Researcher: A glycine, the middle one of three in a loop, marks this site on our target, a heme-binding protein from Bacteroidota.

The target sequence is: MKKIIILFALIVTNFGWAQQKDASLNQALSINQNGALKLAEQANLEAAKLNKQVSIAVLNNSGVVILLLKGDTVGPHNTEASRRKAYTALSTKTPSFILMKKAADNPTAQNLNTLPELLLLGGGVPIWKDGELIGSIGISGGGSGENDHNIAQKAAENLGFSTSK

The starting minibinder, of 78 residues, is: YTIYDIDGDREVYTDTGKRYVISYEYGKFYINMFDARTGWKLGAATVVREEDLERFFDKYVDEEDRELIRAVVEELRQ

Backbone model:
Amino acid sequence: MKKIIILFALIVTNFGWAQQKDASLNQALSINQNGALKLAEQANLEAAKLNKQVSIAVLNNSGVVILLLKGDTVGPHNTEASRRKAYTALSTKTPSFILMKKAADNPTAQNLNTLPELLLLGGGVPIWKDGELIGSIGISGGGSGENDHNIAQKAAENLGFSTSK
Amino acid sequence: YTIYDIDGDREVYTDTGKRYVISYEYGKFYINMFDARTGWKLGAATVVREEDLERFFDKYVDEEDRELIRAVVEELRQ
Repeated sequence: MKKIIILFALIVTNFGWAQQKDASLNQALSINQNGALKLAEQANLEAAKLNKQVSIAVLNNSGVVILLLKGDTVGPHNTEASRRKAYTALSTKTPSFILMKKAADNPTAQNLNTLPELLLLGGGVPIWKDGELIGSIGISGGGSGENDHNIAQKAAENLGFSTSK
Repeated sequence: YTIYDIDGDREVYTDTGKRYVISYEYGKFYINMFDARTGWKLGAATVVREEDLERFFDKYVDEEDRELIRAVVEELRQ
């Protein structure tokens, strides 16, 4: 009986210690490779409705590129623009198409001193789940900034994510 | 200078160290100007109606860049 009680107390203390939160640490939701591949599939399906091939960038919640897929007809600078649009949306938590339209009346667009490559053109959207920013997606090759934005937004929404908090 | 076509929009790096991001949507020009080295947004006006273009150039665009940026804007208009 005493040996069984001691072993149970050791198990309980180990579980409690392993579950203890550290004030120096955060837990955060971030989109993973599987989620990024599903986003890319949805983006291609939406672009196909417009008879377009697109380049697709998906960034995790820390701005690290998970994937960058080149559309066959999309040139190299436009393919890189997909990443830049996604980064713009992630950094500002705002679709890049909205930033483009609101820049005259939005002082936030003037506070970009550390991001010389921000691209205020349509096609980048932030991706939210349960109030958390989990990543972003960027699209180029849809034929206009508005098309790129709509493709990005629909790709996220088709998977049950949101593009606003 | 360098001009990039981004899906019909323009990103322009000028010899004066500026980066312009320019689109034409709904009869208006969306013109965002940045210091190309630091990324700081320059100037307050970012939506320019066609009738206000020359006033925008005179007030916000360096004299050395005006011919280039005017040419880009004309190309976007068609």

Modeller: Binder D7 meets that glycine loop, while binder I6 and V21 rest against target L119 and L121. Every structure here, and every gain, loss or tie, is computed rather than measured.

Researcher: Binder W40, in a loop, lies against target N113. If we swap in W40->G, is the binder predicted to hold on any differently?

Modeller: Not really, so the template stays. Glycine only grazes target L112 and N113, and binder T46 loses its packing against target A104. The large ring seems to contribute little.

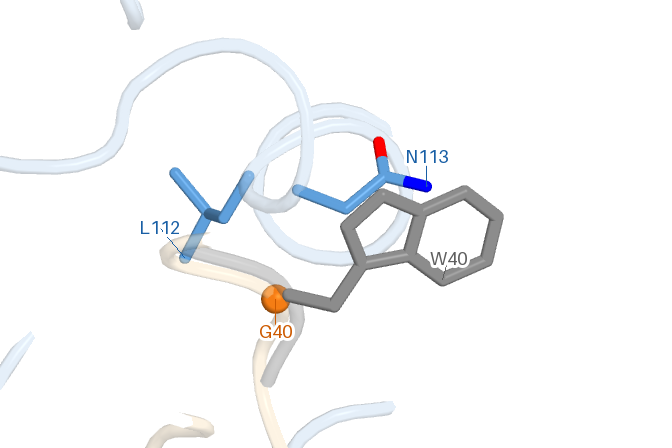
W40->G beside target L112 and N113, with the old side chain gray, the new residue orange and the target's residues blue. Here and below, any dashes link polar atoms that lie close in one sampled model; the discussion ignores those that don't recur across predictions.

Researcher: On the first two strands, binder Y4 touches target H77 and binder D9 touches target L121. Would predicted binding be better or worse after Y4->H/D9->E?

Modeller: Worse, apparently. The mutant has no reliable placement, so its contacts are unknown. A smaller ring or a longer acid might fit poorly, but their effects cannot be separated.

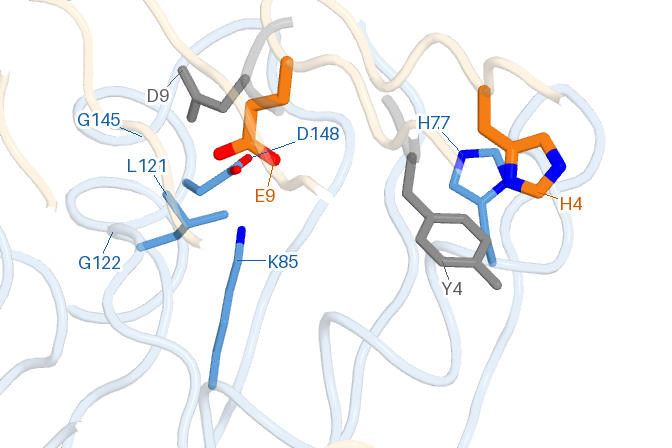
Y4->H/D9->E with target residues including H77, K85 and L121.

Researcher: Binder N32, on the fourth strand, brushes target A103 and L120, and binder R37, in a loop, brushes target P116. Would one anticipate weaker binding from N32->M/R37->S?

Modeller: No, comparable binding is anticipated, and neither is kept. Methionine settles against target L120, and serine makes no lasting contact. Binder F34 leaves that leucine and binder Y26 loses its hydrogen bond to target E146, so gains and losses may cancel.

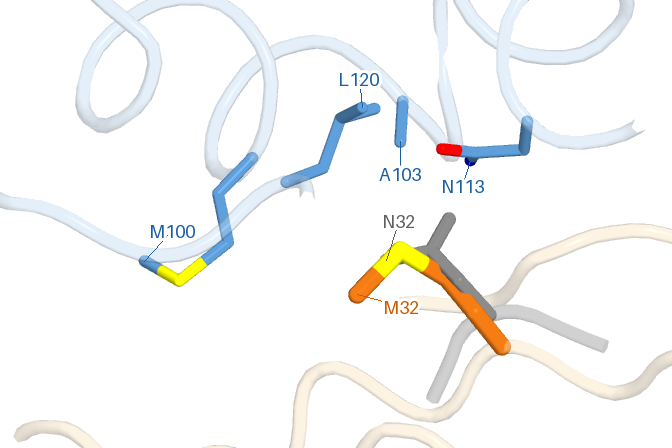
N32->M among target M100, A103, N113 and L120.

Researcher: Binder loop residue D7 hydrogen-bonds to target N78 and the backbone of G141, G142 and G143, close to the like charge of target D148. Does D7->T change the modelled hold?

Modeller: Yes, it weakens, and no dependable pose emerges. Threonine branches right beside the backbone, which may be awkward against this loop.

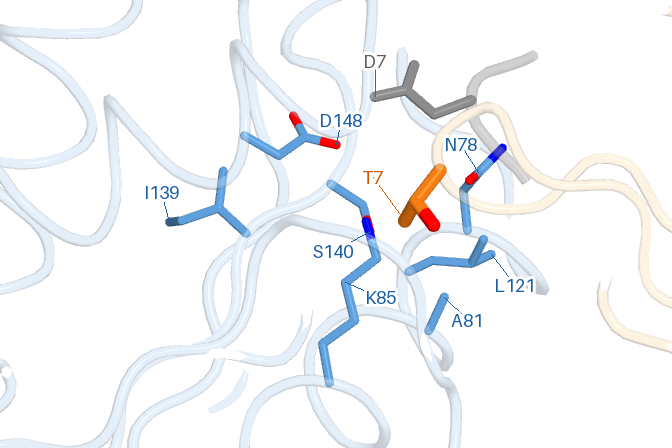
D7->T laid onto the template's pose, with target residues including N78, S140 and D148.

Researcher: Take that aspartate again, along with binder F34, which reaches target L120 from the fourth strand. Should we expect better or worse binding after D7->N/F34->M?

Modeller: Worse is expected, with the binder's position uncertain. Asparagine may suit the glycine loop less well, or methionine may replace the ring poorly. Neither can be blamed alone.

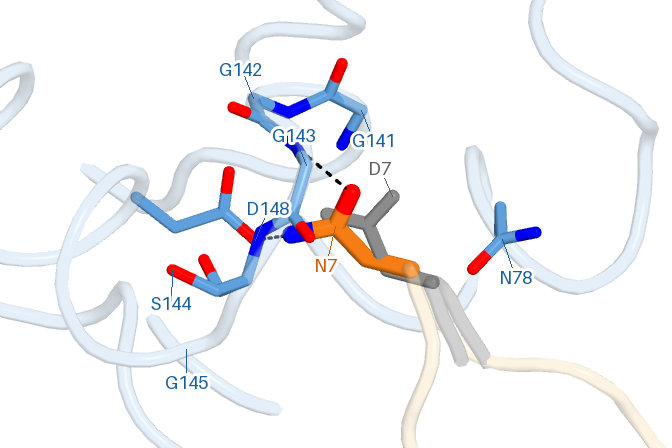
D7->N with target N78, G141 through G145, and D148.

Researcher: Binder Y24, on the third strand, has no lasting contact with the target. Would one anticipate Y24->K binding less well than the template?

Modeller: No, one would anticipate far better binding, and this becomes the template. Lysine makes no stable contact either. Elsewhere, binder S23 now meets target M100, binder Y30 meets target A104, and binder N32 hydrogen-bonds to the backbone of target M100. Binder E11 loses its hydrogen bond to target H77, and binder F34 and T46 lose packing. The effect may be indirect, as contacts at the mutated position do not explain it.

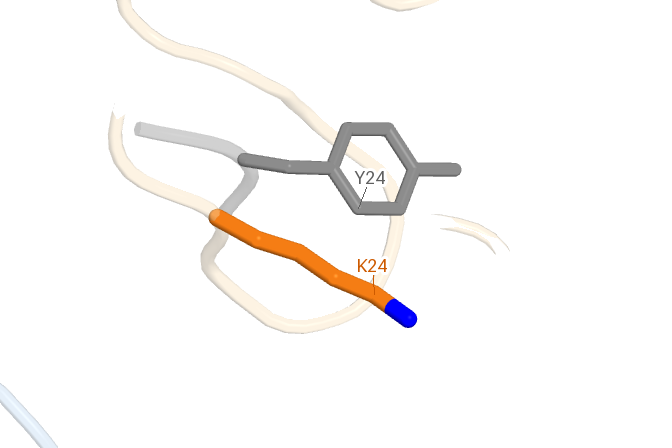
Y24->K, with no target residue near enough to draw.

Researcher: On the same strand, binder E25 touches target F97 and forms a salt bridge with target K101, but sits near the target's acidic E146. Binder G39, in a loop, skims target N113 and T114. With E25->V/G39->D, does the predicted hold differ?

Modeller: Yes, it improves, and both mutations are carried forward. Valine keeps the contact with target F97, and aspartate hydrogen-bonds to the backbone of target E117. Binder N32 and F34 pack against target L120, and binder E11 regains target H77, though binder D7 loses its bond to target N78. Relief of charge repulsion may outweigh the lost salt bridge, but either mutation could be responsible.

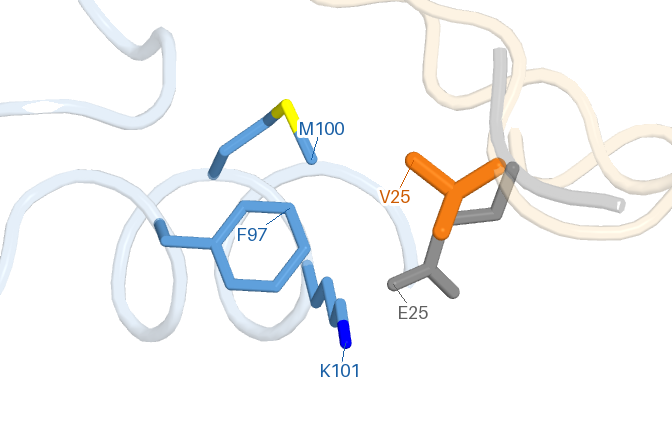
E25->V beside target F97, M100 and K101.

Researcher: Binder D9 still rests on target L121, and binder A44, on the fifth strand, sits against target A104 and P107. Is computed binding better or worse after D9->Q/A44->Q?

Modeller: Far worse, with no trustworthy pose to inspect. Both side chains grow, so crowding at either position is plausible.

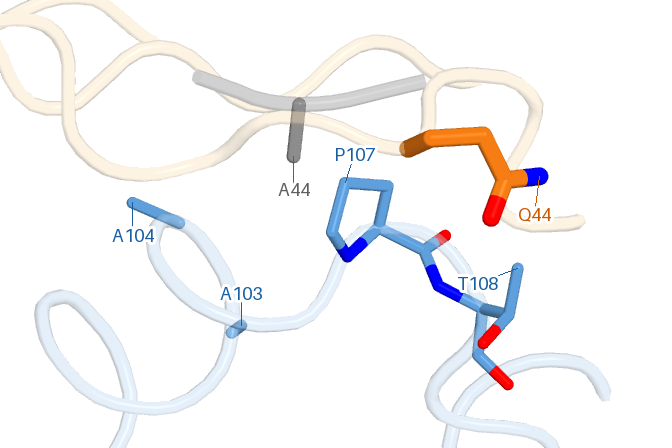
A44->Q laid onto the template's pose, with target A103, A104, P107 and T108.

Researcher: Would one anticipate weaker binding from D9->M alone, at that same contact with target L121?

Modeller: Yes, much weaker binding is anticipated, and the binder cannot be placed with confidence. Methionine might seem a natural partner for leucine, yet every mutant with a longer residue here fares worse, whether acidic, polar or hydrophobic. That suggests a need for a short side chain, though only this mutant isolates the position.

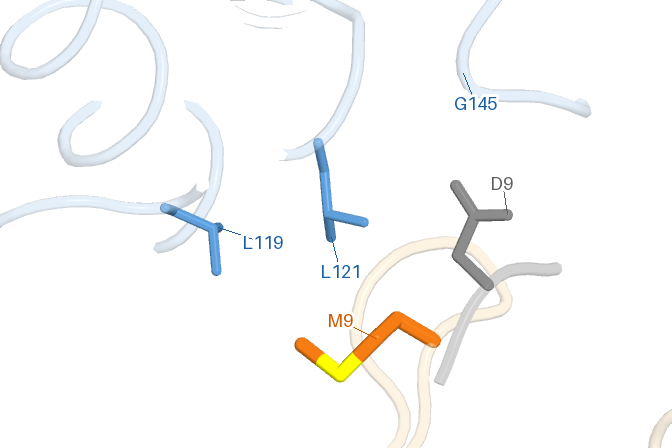
D9->M near target L119, L121 and G145.

Researcher: Binder N32 now hydrogen-bonds to the backbone of target M100 and A104, and nestles against target A103, A104 and L120. If we swap in N32->Y, does the modelled grip change?

Modeller: Yes, it loosens greatly. Tyrosine keeps those contacts and adds packing against target M100. However, binder S23 loses that methionine, and binder K41 loses its packing against target A103 and its bond to target N106. The bulky ring may gain its place at its neighbours' expense.

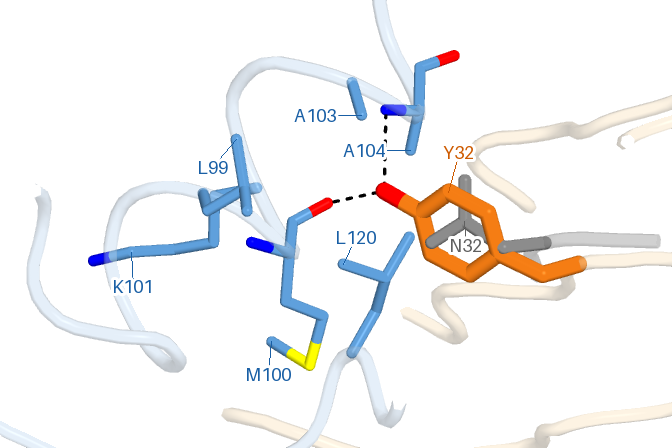
N32->Y among target residues including M100, A103, A104 and L120.

Researcher: Binder I31, on the fourth strand, lightly touches target A104, while binder A44 fits against target A104 and P107. Would I31->S/A44->V be predicted to bind better or worse?

Modeller: Far worse. The binder shifts, leaving serine without a regular partner and valine just grazing target T114, which binder L42 now meets. Binder D7 loses its bond to target G143, and binder S23 and N32 lose contacts with target M100. Valine may be too large, or serine may support the strand poorly.

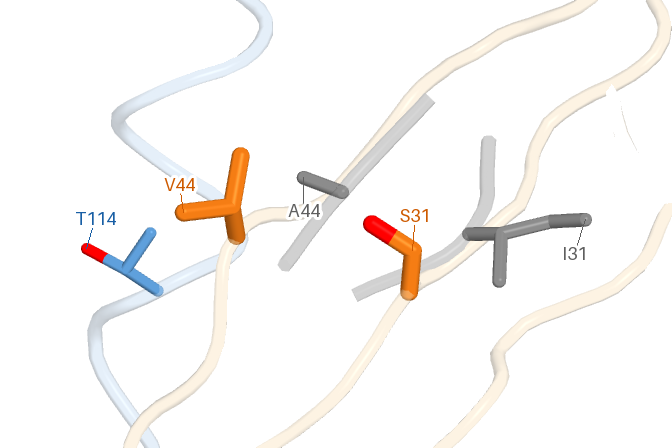
I31->S/A44->V with target T114, the old binder laid onto the new pose.

Researcher: Binder D5, on the first strand, makes only glancing contact with target N78. Would one expect D5->L to bind less well than the template?

Modeller: Yes, far weaker binding is expected, without a reliable pose. So slight a contact does not explain this. Perhaps aspartate helps shape the approach to the binder's nearby loop.

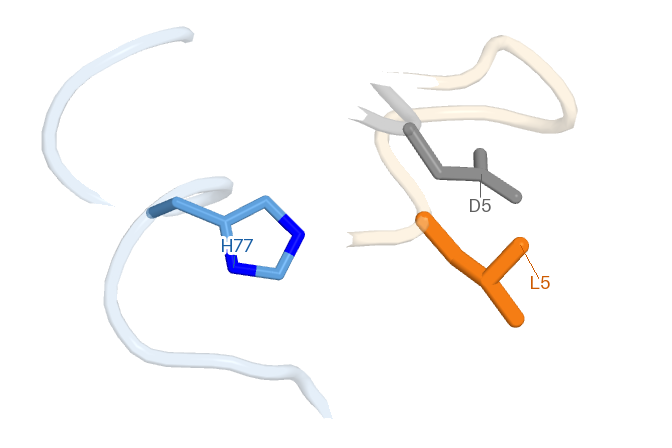
D5->L beside target H77.

Researcher: In the binder's loops, Y26 lies against target E146 and hydrogen-bonds to it. Binder K41 bonds to target A103, N106 and N113, and leans on target A103 and P107. Does Y26->D/K41->P alter the predicted hold?

Modeller: Yes, it drops sharply. Aspartate has no lasting contact, and proline scarcely reaches target N113. Binder S23 and N32 also lose contacts along the target helix carrying M100. Proline lacks both lysine's reach and a backbone hydrogen-bond donor, but losing tyrosine could matter too.

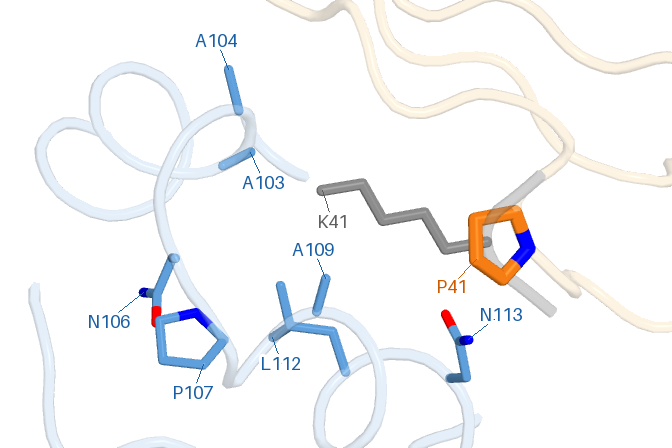
K41->P with target residues including A103, N106, P107 and N113.

Researcher: Binder Y13, on the second strand, just brushes target R84, while binder Y26 engages target E146. Is modelled binding better or worse after Y13->I/Y26->D?

Modeller: Much worse. Isoleucine finds no stable partner, and aspartate puts a negative charge near target E146 in place of a hydrogen bond. Both mutants containing Y26->D fare badly, which casts suspicion on it without isolating it.

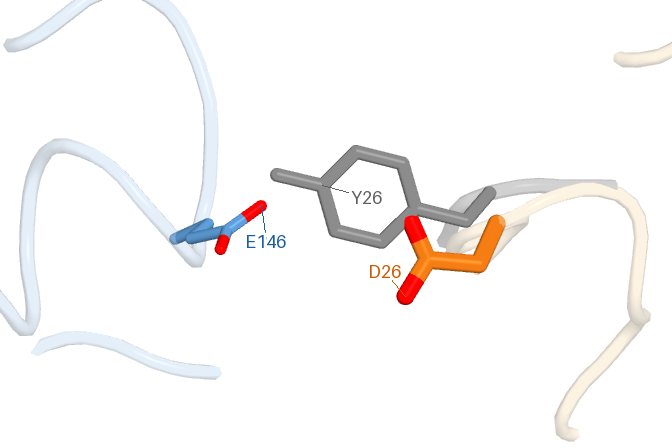
Y26->D beside target E146.

Researcher: Binder D7 still bonds to the target's glycine loop and touches target S144, with target D148 close by. Would one anticipate weaker binding from D7->S?

Modeller: No, better binding is anticipated, and the mutation is kept. Serine retains the bonds to target G141 and G142, though not G143, and hydrogen-bonds to target D148. Its backbone also bonds to target N78 and the backbone of target S144. A small hydroxyl probably turns repulsion into a hydrogen bond. Removing the charge seems insufficient, since threonine, with its extra methyl group, fares worse on the starting template, as does the mutant containing asparagine.

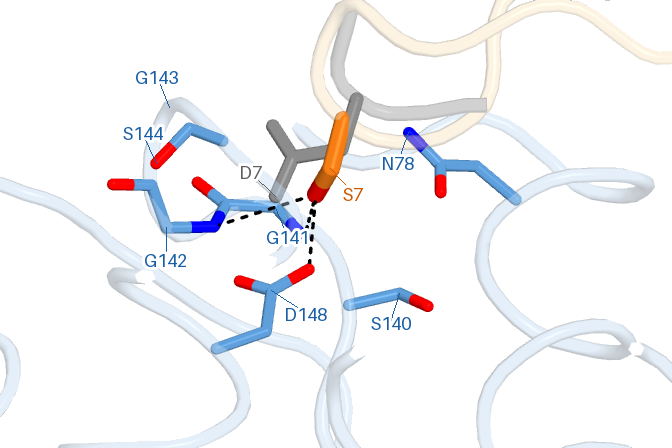
D7->S with target N78, S140 through S144, and D148.

Researcher: Which design comes out best overall?

Modeller: The one carrying D7->S/Y24->K/E25->V/G39->D, which is predicted to bind far better than the start, with a confidently modelled interface.

Its sequence is: YTIYDISGDREVYTDTGKRYVISKVYGKFYINMFDARTDWKLGAATVVREEDLERFFDKYVDEEDRELIRAVVEELRQ

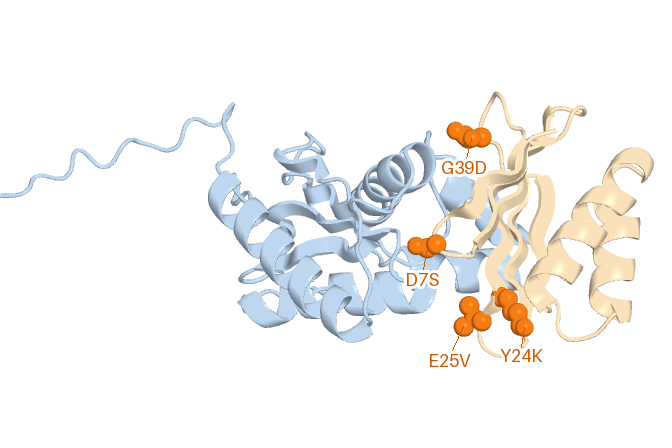
The whole final complex, with the target pale blue, the binder pale orange and side chains that differ from the start as orange spheres.

Researcher: What does this target want from a binder?

Modeller: At the glycine loop, the predictions favor a small, unbranched hydrogen-bonding residue, binder S7. Nearby, they favor hydrophobic binder I6 and V21 against target L119 and L121, with short D9 alongside on the binder. Binder Y4 covers target H77, and binder E11 pairs with target R84.

Along the target helix running through F97 and A104, the favored binder packs with V25 and Y30, stays compact at S23, N32 and A44, and reaches the target's backbone with N32 and K41. Binder Y26 and D39 add hydrogen bonds to target E146 and E117 respectively. Lysine is preferred to tyrosine at binder position 24, despite making no steady contact.

The predictions argue against threonine at binder position 7, leucine at 5, longer side chains at 9 and a bulky ring at 32. Less certainly, they discourage enlarging binder A44, putting proline at binder position 41, and placing acids beside target E146 or D148.